User: The target is the lysozyme inhibitor LprI N-terminal domain-containing protein from Cognatiyoonia koreensis, possibly just one domain of it, and the binder is a nanobody.

Target sequence: MCSMRILLFVFLTAANPCFADLSSPEAQLRTFANCAGRLTAQLEFEWLMLDGNSAATQEQRQQIVDILNSMIPDGRGREVLAWRTDARAAQRGLLERAQFASDNTDAAWAKKAAARYLASCTAFLLS

Starting nanobody: EVQLVESGGGVVQPGGSLRLSCVASRISISKDEMAWYRQTPGNQRDWLATIYSSGRALYADSVKGRFTVSRDNAKNTVYLQMNSLRPEDTALYYCRDDLRDYWGQGTLVTVSS

Computed backbone of the complex, before any changes:
């Protein structure tokens, strides 16, 4: 149930905790816009830090952006841009705290949060 | 150095047309989302259009039907064809690479009778 393919949606009642982000076209649009923003921040940060994972992150980001691009309705481009922008800033903030915060407990929490958000996004990808 | 360089701005009468170009150097933009923005004095930059690597374009309502964004990946270039220009289109026009967060310096478009 929680394992989902990008192009496959399950038509279920609202009692299952694993369906919240793909329950409607609106939720799908928000989810992929959020993920596009967060993966963009991740890639940007990996380039800044010269991280060897950036090629994999770039591929994952491109797949999410292609999915998002296929679902944006006419007239909603500005709204989707705003959602991507907000998610990018939020993820950048977590990555900066994870790397640079002086409080080790806060840095560890931010690292786990950033990783969890990315994992939830890459779970939509095939392969 | 990575640069985005806009060109094609100028002075045109209402109802006229201009084509803006944005040429990228030192990076390939073929997989990047590219966008056009404009800015008038005292205002934030206003989004106009995005073109995705697939070639799909999205437009702000204010320019839909009058402006067309396109890309030529072989020339590492994005275009903005601006038709039926109005005095309120007078602005500094920027190209942006949304993935890499690079901005050009802008090209001025003045629509004046």
């Amino acid at each position: 149930m929680c394992s989902m393919r990008i192009l496959l949606f399950v038509f279920l009642t609202a009692a299952n905790p694993c369906f919240a982000d793909l329950s409607s076209p609106e939720a799908q649009l928000r989810t992929f816009a959020n993920c596009a923003g967060r993966l963009t921040a991740q890639l940007e940060f990996e380039w800044l830090m010269l991280d060897g994972n950036s090629a994999a992150t770039q591929e994952q980001r491109q797949q999410i952006v292609d999915i998002l691009n296929s679902m944006i309705p006419d007239g909603r481009g500005r709204e989707v841009l705003a959602w991507r922008t907000d998610a990018r800033a939020a993820q950048r903030g977590l990555l900066e705290r994870a790397q640079f915060a002086s409080d080790n407990t806060d840095a560890a929490w931010a690292k786990k949060a950033a990783a969890r958000y990315l994992a939830s996004c890459t779970a939509f990808l095939l392969s | 150095e990575v640069q985005l360089v806009e060109s094609g701005g100028g002075v045109v009468q209402p109802g006229g047309s201009l084509r803006l170009s944005c040429v990228a150097s030192r990076i390939s933009i073929s997989k990047d989302e590219m966008a056009w923005y404009r800015q008038t004095p005292g205002n934030q930059r206003d989004w106009l259009a995005t073109i995705y690597s697939s070639g799909r374009a999205l437009y702000a309502d204010s320019v839909k039907g009058r402006f067309t964004v396109s890309r030529d990946n072989a020339k590492n270039t994005v275009y903005l064809q601006m038709n039926s220009l109005r005095p309120e289109d007078t602005a500094l026009y920027y190209c942006r690479d949304d993935l890499r967060d690079y901005w050009g310096q802008g090209t001025l478009v003045t629509v004046s009778s």

Where does the nanobody sit?

Expert: It covers a mostly helical surface, where the target's charged R61, D66, R78, R84 and R88 mix with nonpolar W47, V65 and L81, beside a loop carrying I72 and D74. Every structure and binding outcome here comes from computation, not from experiment. Residues are numbered sequentially along each chain, not by an antibody scheme.

User: Taking the starting nanobody as the baseline, what does S53R do in CDR2?

Expert: It is predicted to bind better and becomes the baseline. The serine hydrogen-bonds to target Q62, whereas the arginine lies against Q62 and forms a salt bridge with target D66. The gain probably comes from a long, positive side chain reaching that acid.

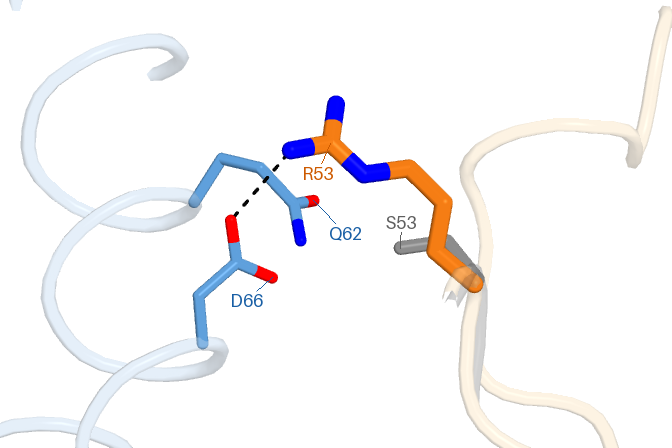
S53R beside target Q62 and D66, with the old side chain gray, the new one orange and target residues blue. These views use one predicted model apiece and draw its polar contacts as dashes; some don't hold up in repeat predictions, and the text doesn't count them.

User: What about K31R in CDR1 together with Y52F in CDR2?

Expert: The pair is superior by the score, and both replacements carry forward. Binder K31 only grazes target Q62, while R31 makes a salt bridge with target E59. At position 52, the ring rests on target V65 and N69 with or without its hydroxyl. The new charge pair may explain the gain, but this step cannot separate the two changes.

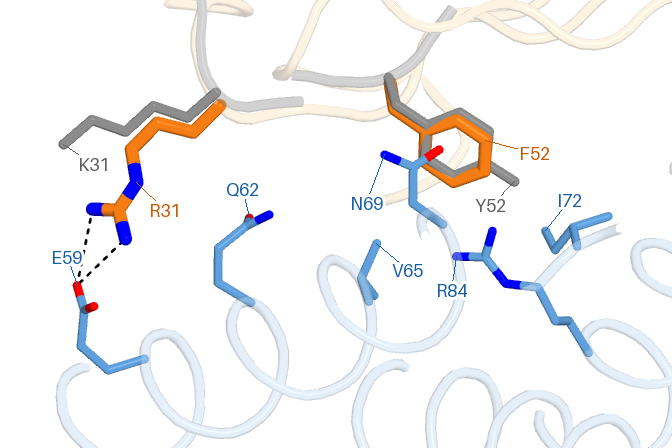
Y52F and K31R with target E59, Q62, V65 and N69.

User: How do S54Q and R56Y in CDR2 fare with R100I in CDR3?

Expert: That variant is predicted to bind far worse, so the baseline stays. In the baseline, S54 hydrogen-bonds to target N69, and R100 leans on target W47. Binder R56 touches target N69, hydrogen-bonds to the backbone of N69 and I72, and pairs with D74. The variant cannot be placed reliably, so its contacts are unknown and no single replacement takes the blame.

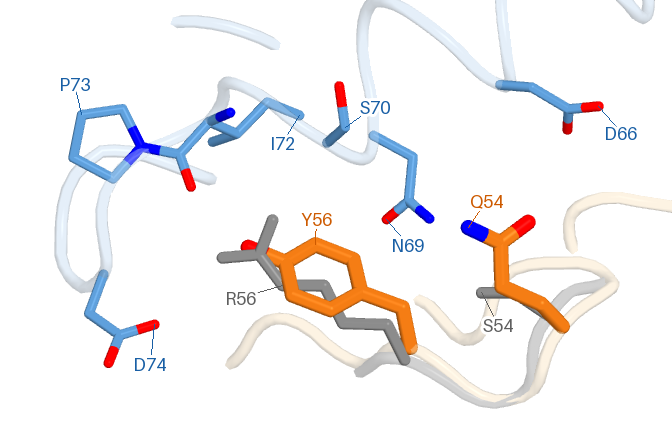
R56Y and S54Q overlaid on the earlier design's pose, near target N69, I72 and D74.

User: What happens with E33R in CDR1?

Expert: It is a far poorer predicted binder and is dropped. Binder E33 forms salt bridges with target R61 and R84 and touches V65. No dependable arrangement emerges for R33, plausibly because it brings a positive charge up against those arginines.

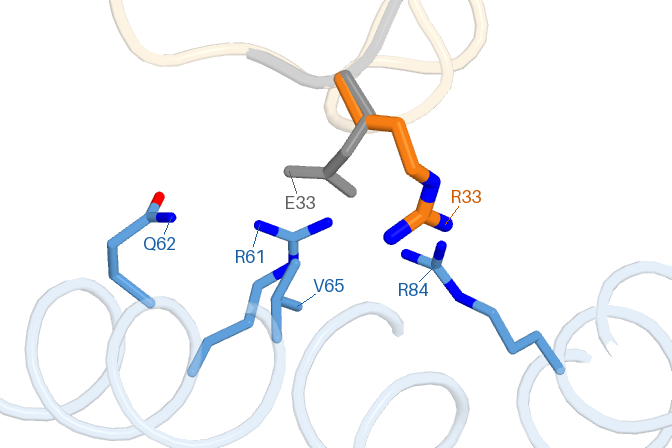
E33R overlaid on the earlier design's pose, with target R61, V65 and R84.

User: And D98E, L99Q and R100P, all in CDR3?

Expert: Together they are predicted to bind more tightly, and all three join the baseline. Binder D98 and L99 make backbone hydrogen bonds to target R88 beforehand. Afterward, E98 forms a salt bridge with target R84, Q99 keeps contact with target R61 but trades W47 for L43, and P100 only brushes target W47.

Elsewhere, binder D101 gains a salt bridge with target R88, while E33 loses its contacts with target R61 and V65. The loop may now present its acids better to this basic patch, though the credit belongs to the set.

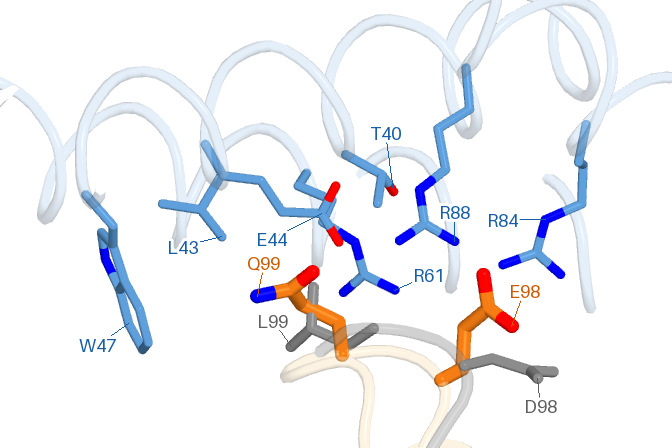
L99Q and D98E among target L43, W47, R61, R84 and R88.

User: What does R56G do?

Expert: Predicted binding is far weaker, and the baseline keeps its arginine. Glycine has no side chain to reach target D74 or the backbone of N69 and I72, and the variant's position is uncertain. This suggests that R56 anchors CDR2 to the target loop, although glycine's flexibility could also contribute.

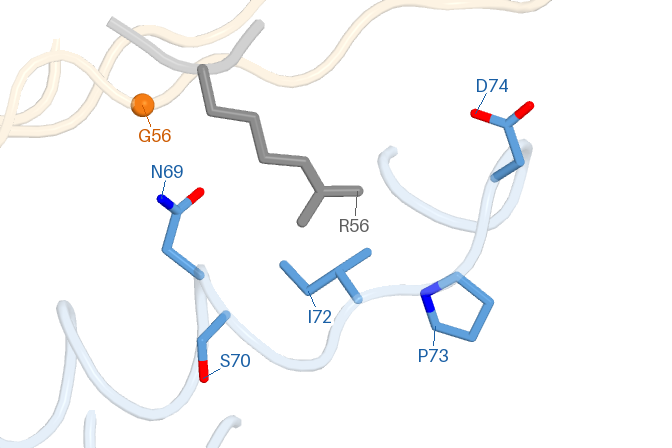
R56G beside target N69, I72 and D74.

User: How about R56K with L58Y, also in CDR2?

Expert: This step is far inferior by the score, and neither replacement stays. The baseline has R56 holding the target loop and L58 resting against target I72, while the variant has no trustworthy placement. Lysine keeps the charge but lacks arginine's broad, hydrogen-bonding guanidinium group, and tyrosine adds bulk. Either could be responsible.

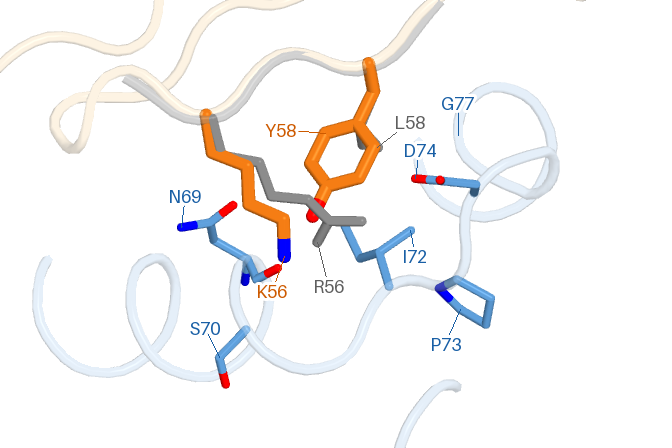
R56K and L58Y overlaid on the earlier design's pose, near target N69, I72 and D74.

User: What comes of F52T with R56I?

Expert: The pair is predicted to bind much worse and is set aside. The nanobody shifts: T52 still touches target N69 but lacks the ring's contact with V65, and I56 finds no lasting partner in place of arginine's loop contacts. Binder S54 also loses its hydrogen bond to target N69, and E98 its salt bridge with target R84. The disruption thus seems to spread beyond the replaced residues.

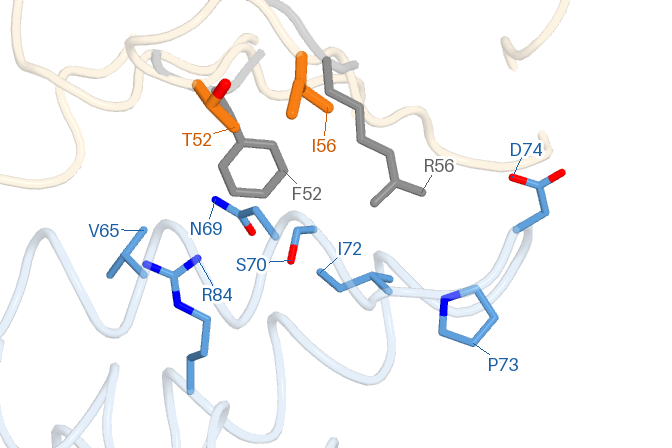
R56I and F52T with target V65, N69, I72 and D74.

User: And R56Q alone?

Expert: It makes a much poorer predicted binder, so R56 remains. The variant does not settle convincingly on the target. Glutamine can donate hydrogen bonds, but it is shorter than arginine and cannot form the salt bridge with target D74, so polarity alone appears insufficient.

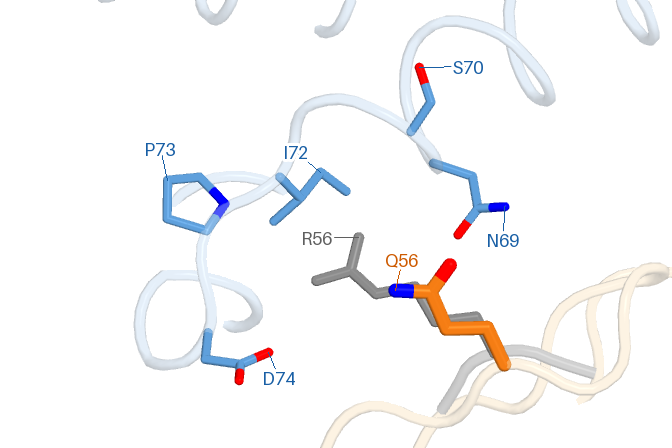
R56Q overlaid on the earlier design's pose, beside target N69, I72 and D74.

User: What about S54T and L58W, plus R96N in CDR3?

Expert: They are predicted to bind far more weakly, leaving the baseline unchanged. Beforehand, S54 hydrogen-bonds to target N69, L58 meets target I72, and R96 sits near the like-charged target R88. The new contacts cannot be read with confidence. Removing that repulsion might help and tryptophan might crowd the loop, but neither effect is isolated.

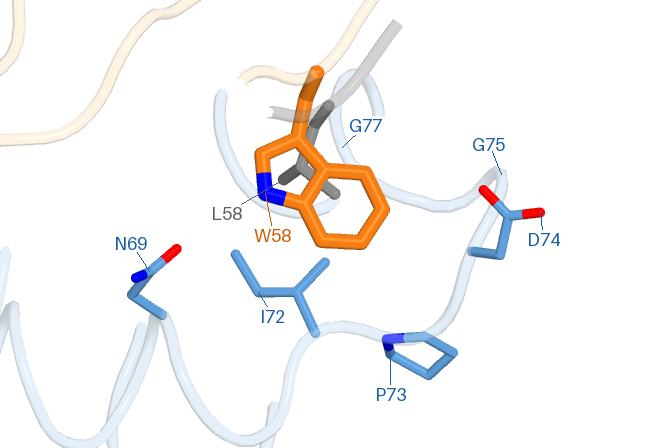
L58W near target I72, P73, D74 and G77.

User: How does F52H fare?

Expert: It is a better predicted binder and becomes the baseline. Phenylalanine simply lies against target V65 and N69, whereas histidine both touches and hydrogen-bonds to D66 and N69. A polar ring seems to suit these polar neighbors. Binder E33 also regains its contacts with target R61 and V65, although the S54 bond to target N69 and the E98 bridge to target R84 are lost.

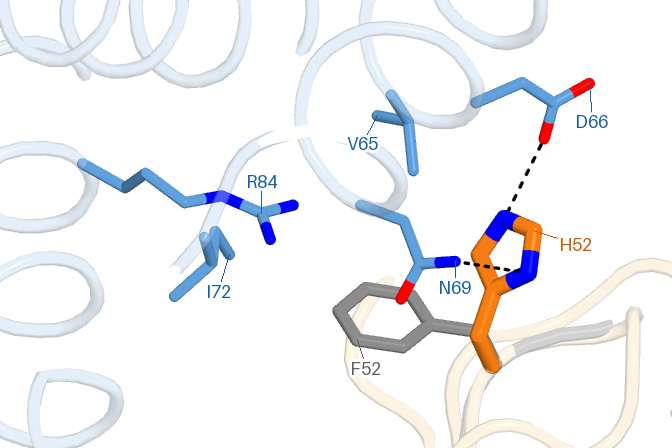
F52H with target V65, D66 and N69.

User: What follows from H52K, E98F and Q99W?

Expert: The combination is far inferior by the score and is not kept. In the baseline, H52 bonds to target D66 and N69, E98 just skims target L81, and Q99 now rests on target W47 and R61. The variant yields no reliable complex. Losing histidine's geometry or forcing large rings into CDR3 could each explain that.

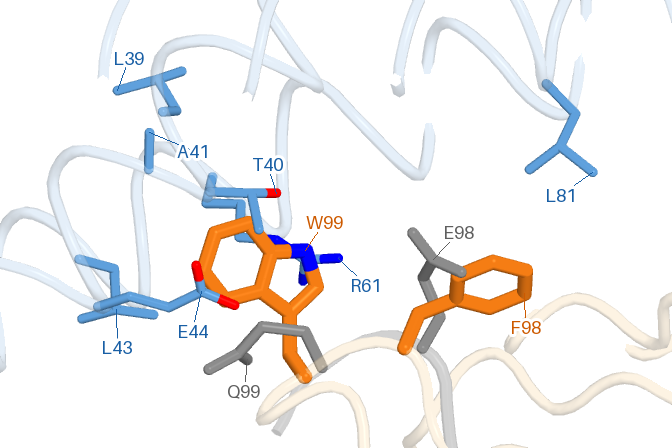
Q99W and E98F overlaid on the earlier design's pose, near target L43, E44, R61 and L81.

User: And R31K, R53M and D101G?

Expert: Predicted binding is much worse, so the baseline holds. By now R31 makes only glancing contact with target E59 and Q62, but R53 pairs with target D66 and D101 with target R88. The variant's placement is unresolved. Removing the charges behind those salt bridges is a likelier cause than the conservative change at 31, though that is an inference.

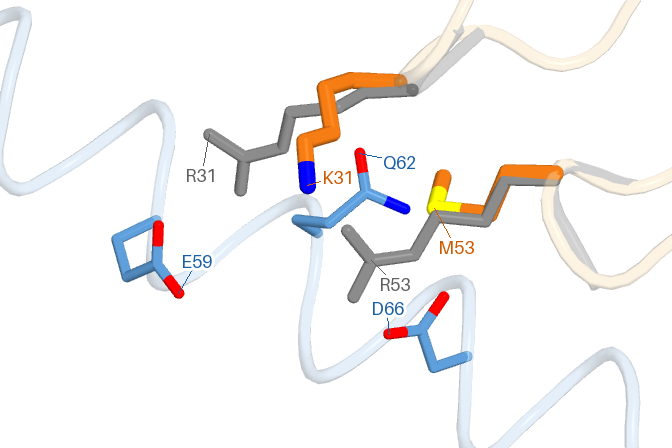
R53M and R31K overlaid on the earlier design's pose, with target E59, Q62 and D66.

User: What does L58V do?

Expert: It is predicted to bind far more weakly, and leucine stays. Valine touches target I72 as leucine does, yet binder R56 loses its salt bridge with target D74. Leucine's longer shape may help keep the loop and R56 aligned, so a replacement can preserve its own contact while costing a neighbor's.

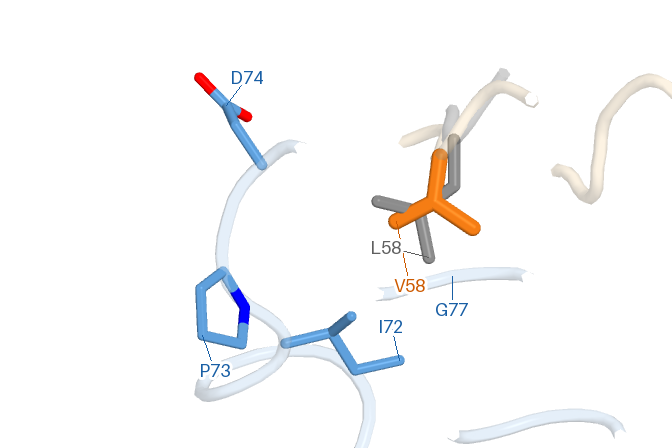
L58V beside target I72, P73, D74 and G77.

User: How do R31T, E33Q and E98D turn out?

Expert: They give a far poorer predicted binder, and none is adopted. Binder R31 and E98 hardly meet the target in the baseline, while E33 bridges target R61 and R84. With no credible structure for the variant, neutralizing E33 is the main suspect. That fits E33R, but this step does not isolate it.

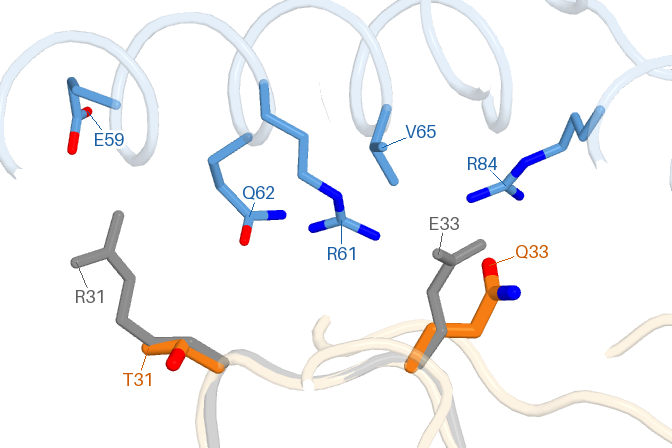
E33Q and R31T overlaid on the earlier design's pose, near target E59, R61 and R84.

User: What about R53F?

Expert: By the score it is far inferior, so R53 is retained. Arginine lies along target Q62 and pairs with D66, while the phenylalanine variant has no clear docking position. A large side chain without the charge or hydrogen bonding apparently does not serve here.

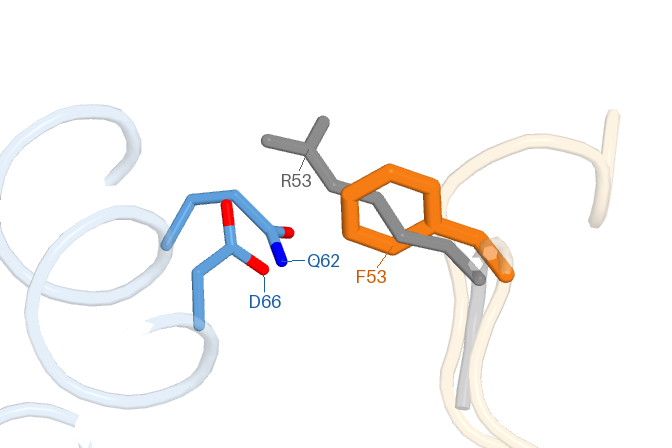
R53F overlaid on the earlier design's pose, beside target Q62 and D66.

User: And R56Y on its own?

Expert: It is predicted to bind far worse and is discarded. The nanobody adopts a different pose: instead of arginine's contacts with target N69, I72 and D74, Y56 touches target A20, T31 and N34 and hydrogen-bonds to S120. These contacts probably reflect a lost anchor more than a useful alternative site.

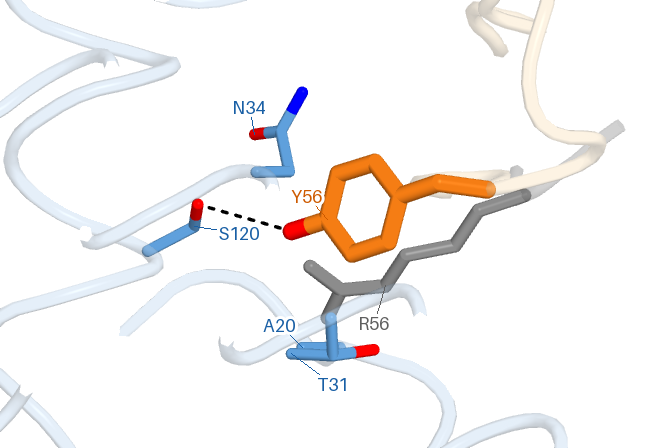
R56Y with the old binder overlaid on the variant's pose, near target A20, T31, N34 and S120.

User: Which design comes out best overall?

Expert: The baseline reached with F52H, which is predicted to bind far better than the starting nanobody. Relative to the start, it carries K31R, Y52H, S53R, D98E, L99Q and R100P.

Its sequence: EVQLVESGGGVVQPGGSLRLSCVASRISISRDEMAWYRQTPGNQRDWLATIHRSGRALYADSVKGRFTVSRDNAKNTVYLQMNSLRPEDTALYYCRDEQPDYWGQGTLVTVSS

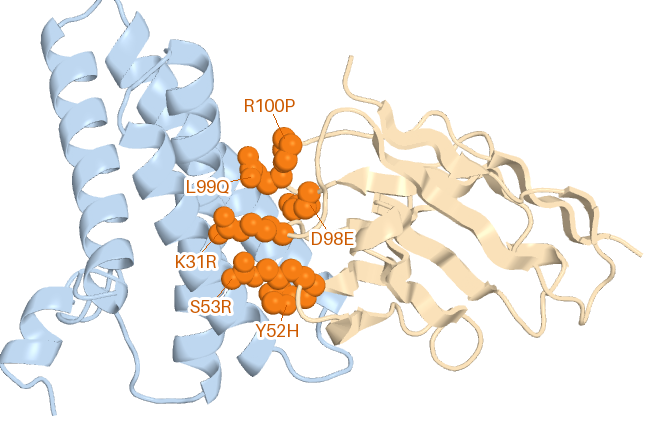
The whole final complex, with the target pale blue, the binder pale orange and side chains that differ from the start as orange spheres.

User: What does this target want from a binder?

Expert: The predictions favor charges matched to each patch. In CDR2, they favor arginine at 56 for target D74 and the nearby backbone, leucine at 58 against target I72, arginine at 53 for target D66, and histidine at 52 to hydrogen-bond with D66 and N69. The basic patch suits acids, with binder E33 facing target R61 and R84, and D101 facing target R88.

In CDR3, E98, Q99 and P100 are favored as a group, with Q99 against target W47 and R61. The binder's framework also takes part, D46 pairing with target R78 and its own W47 lying on target G77, R78 and L81, though no step tests either.

The predictions argue against replacing R56, reversing the charge at 33, putting phenylalanine at 53 or shortening L58. Large aromatic rings at 58, 98 and 99 also look unpromising, but they appear only alongside other replacements.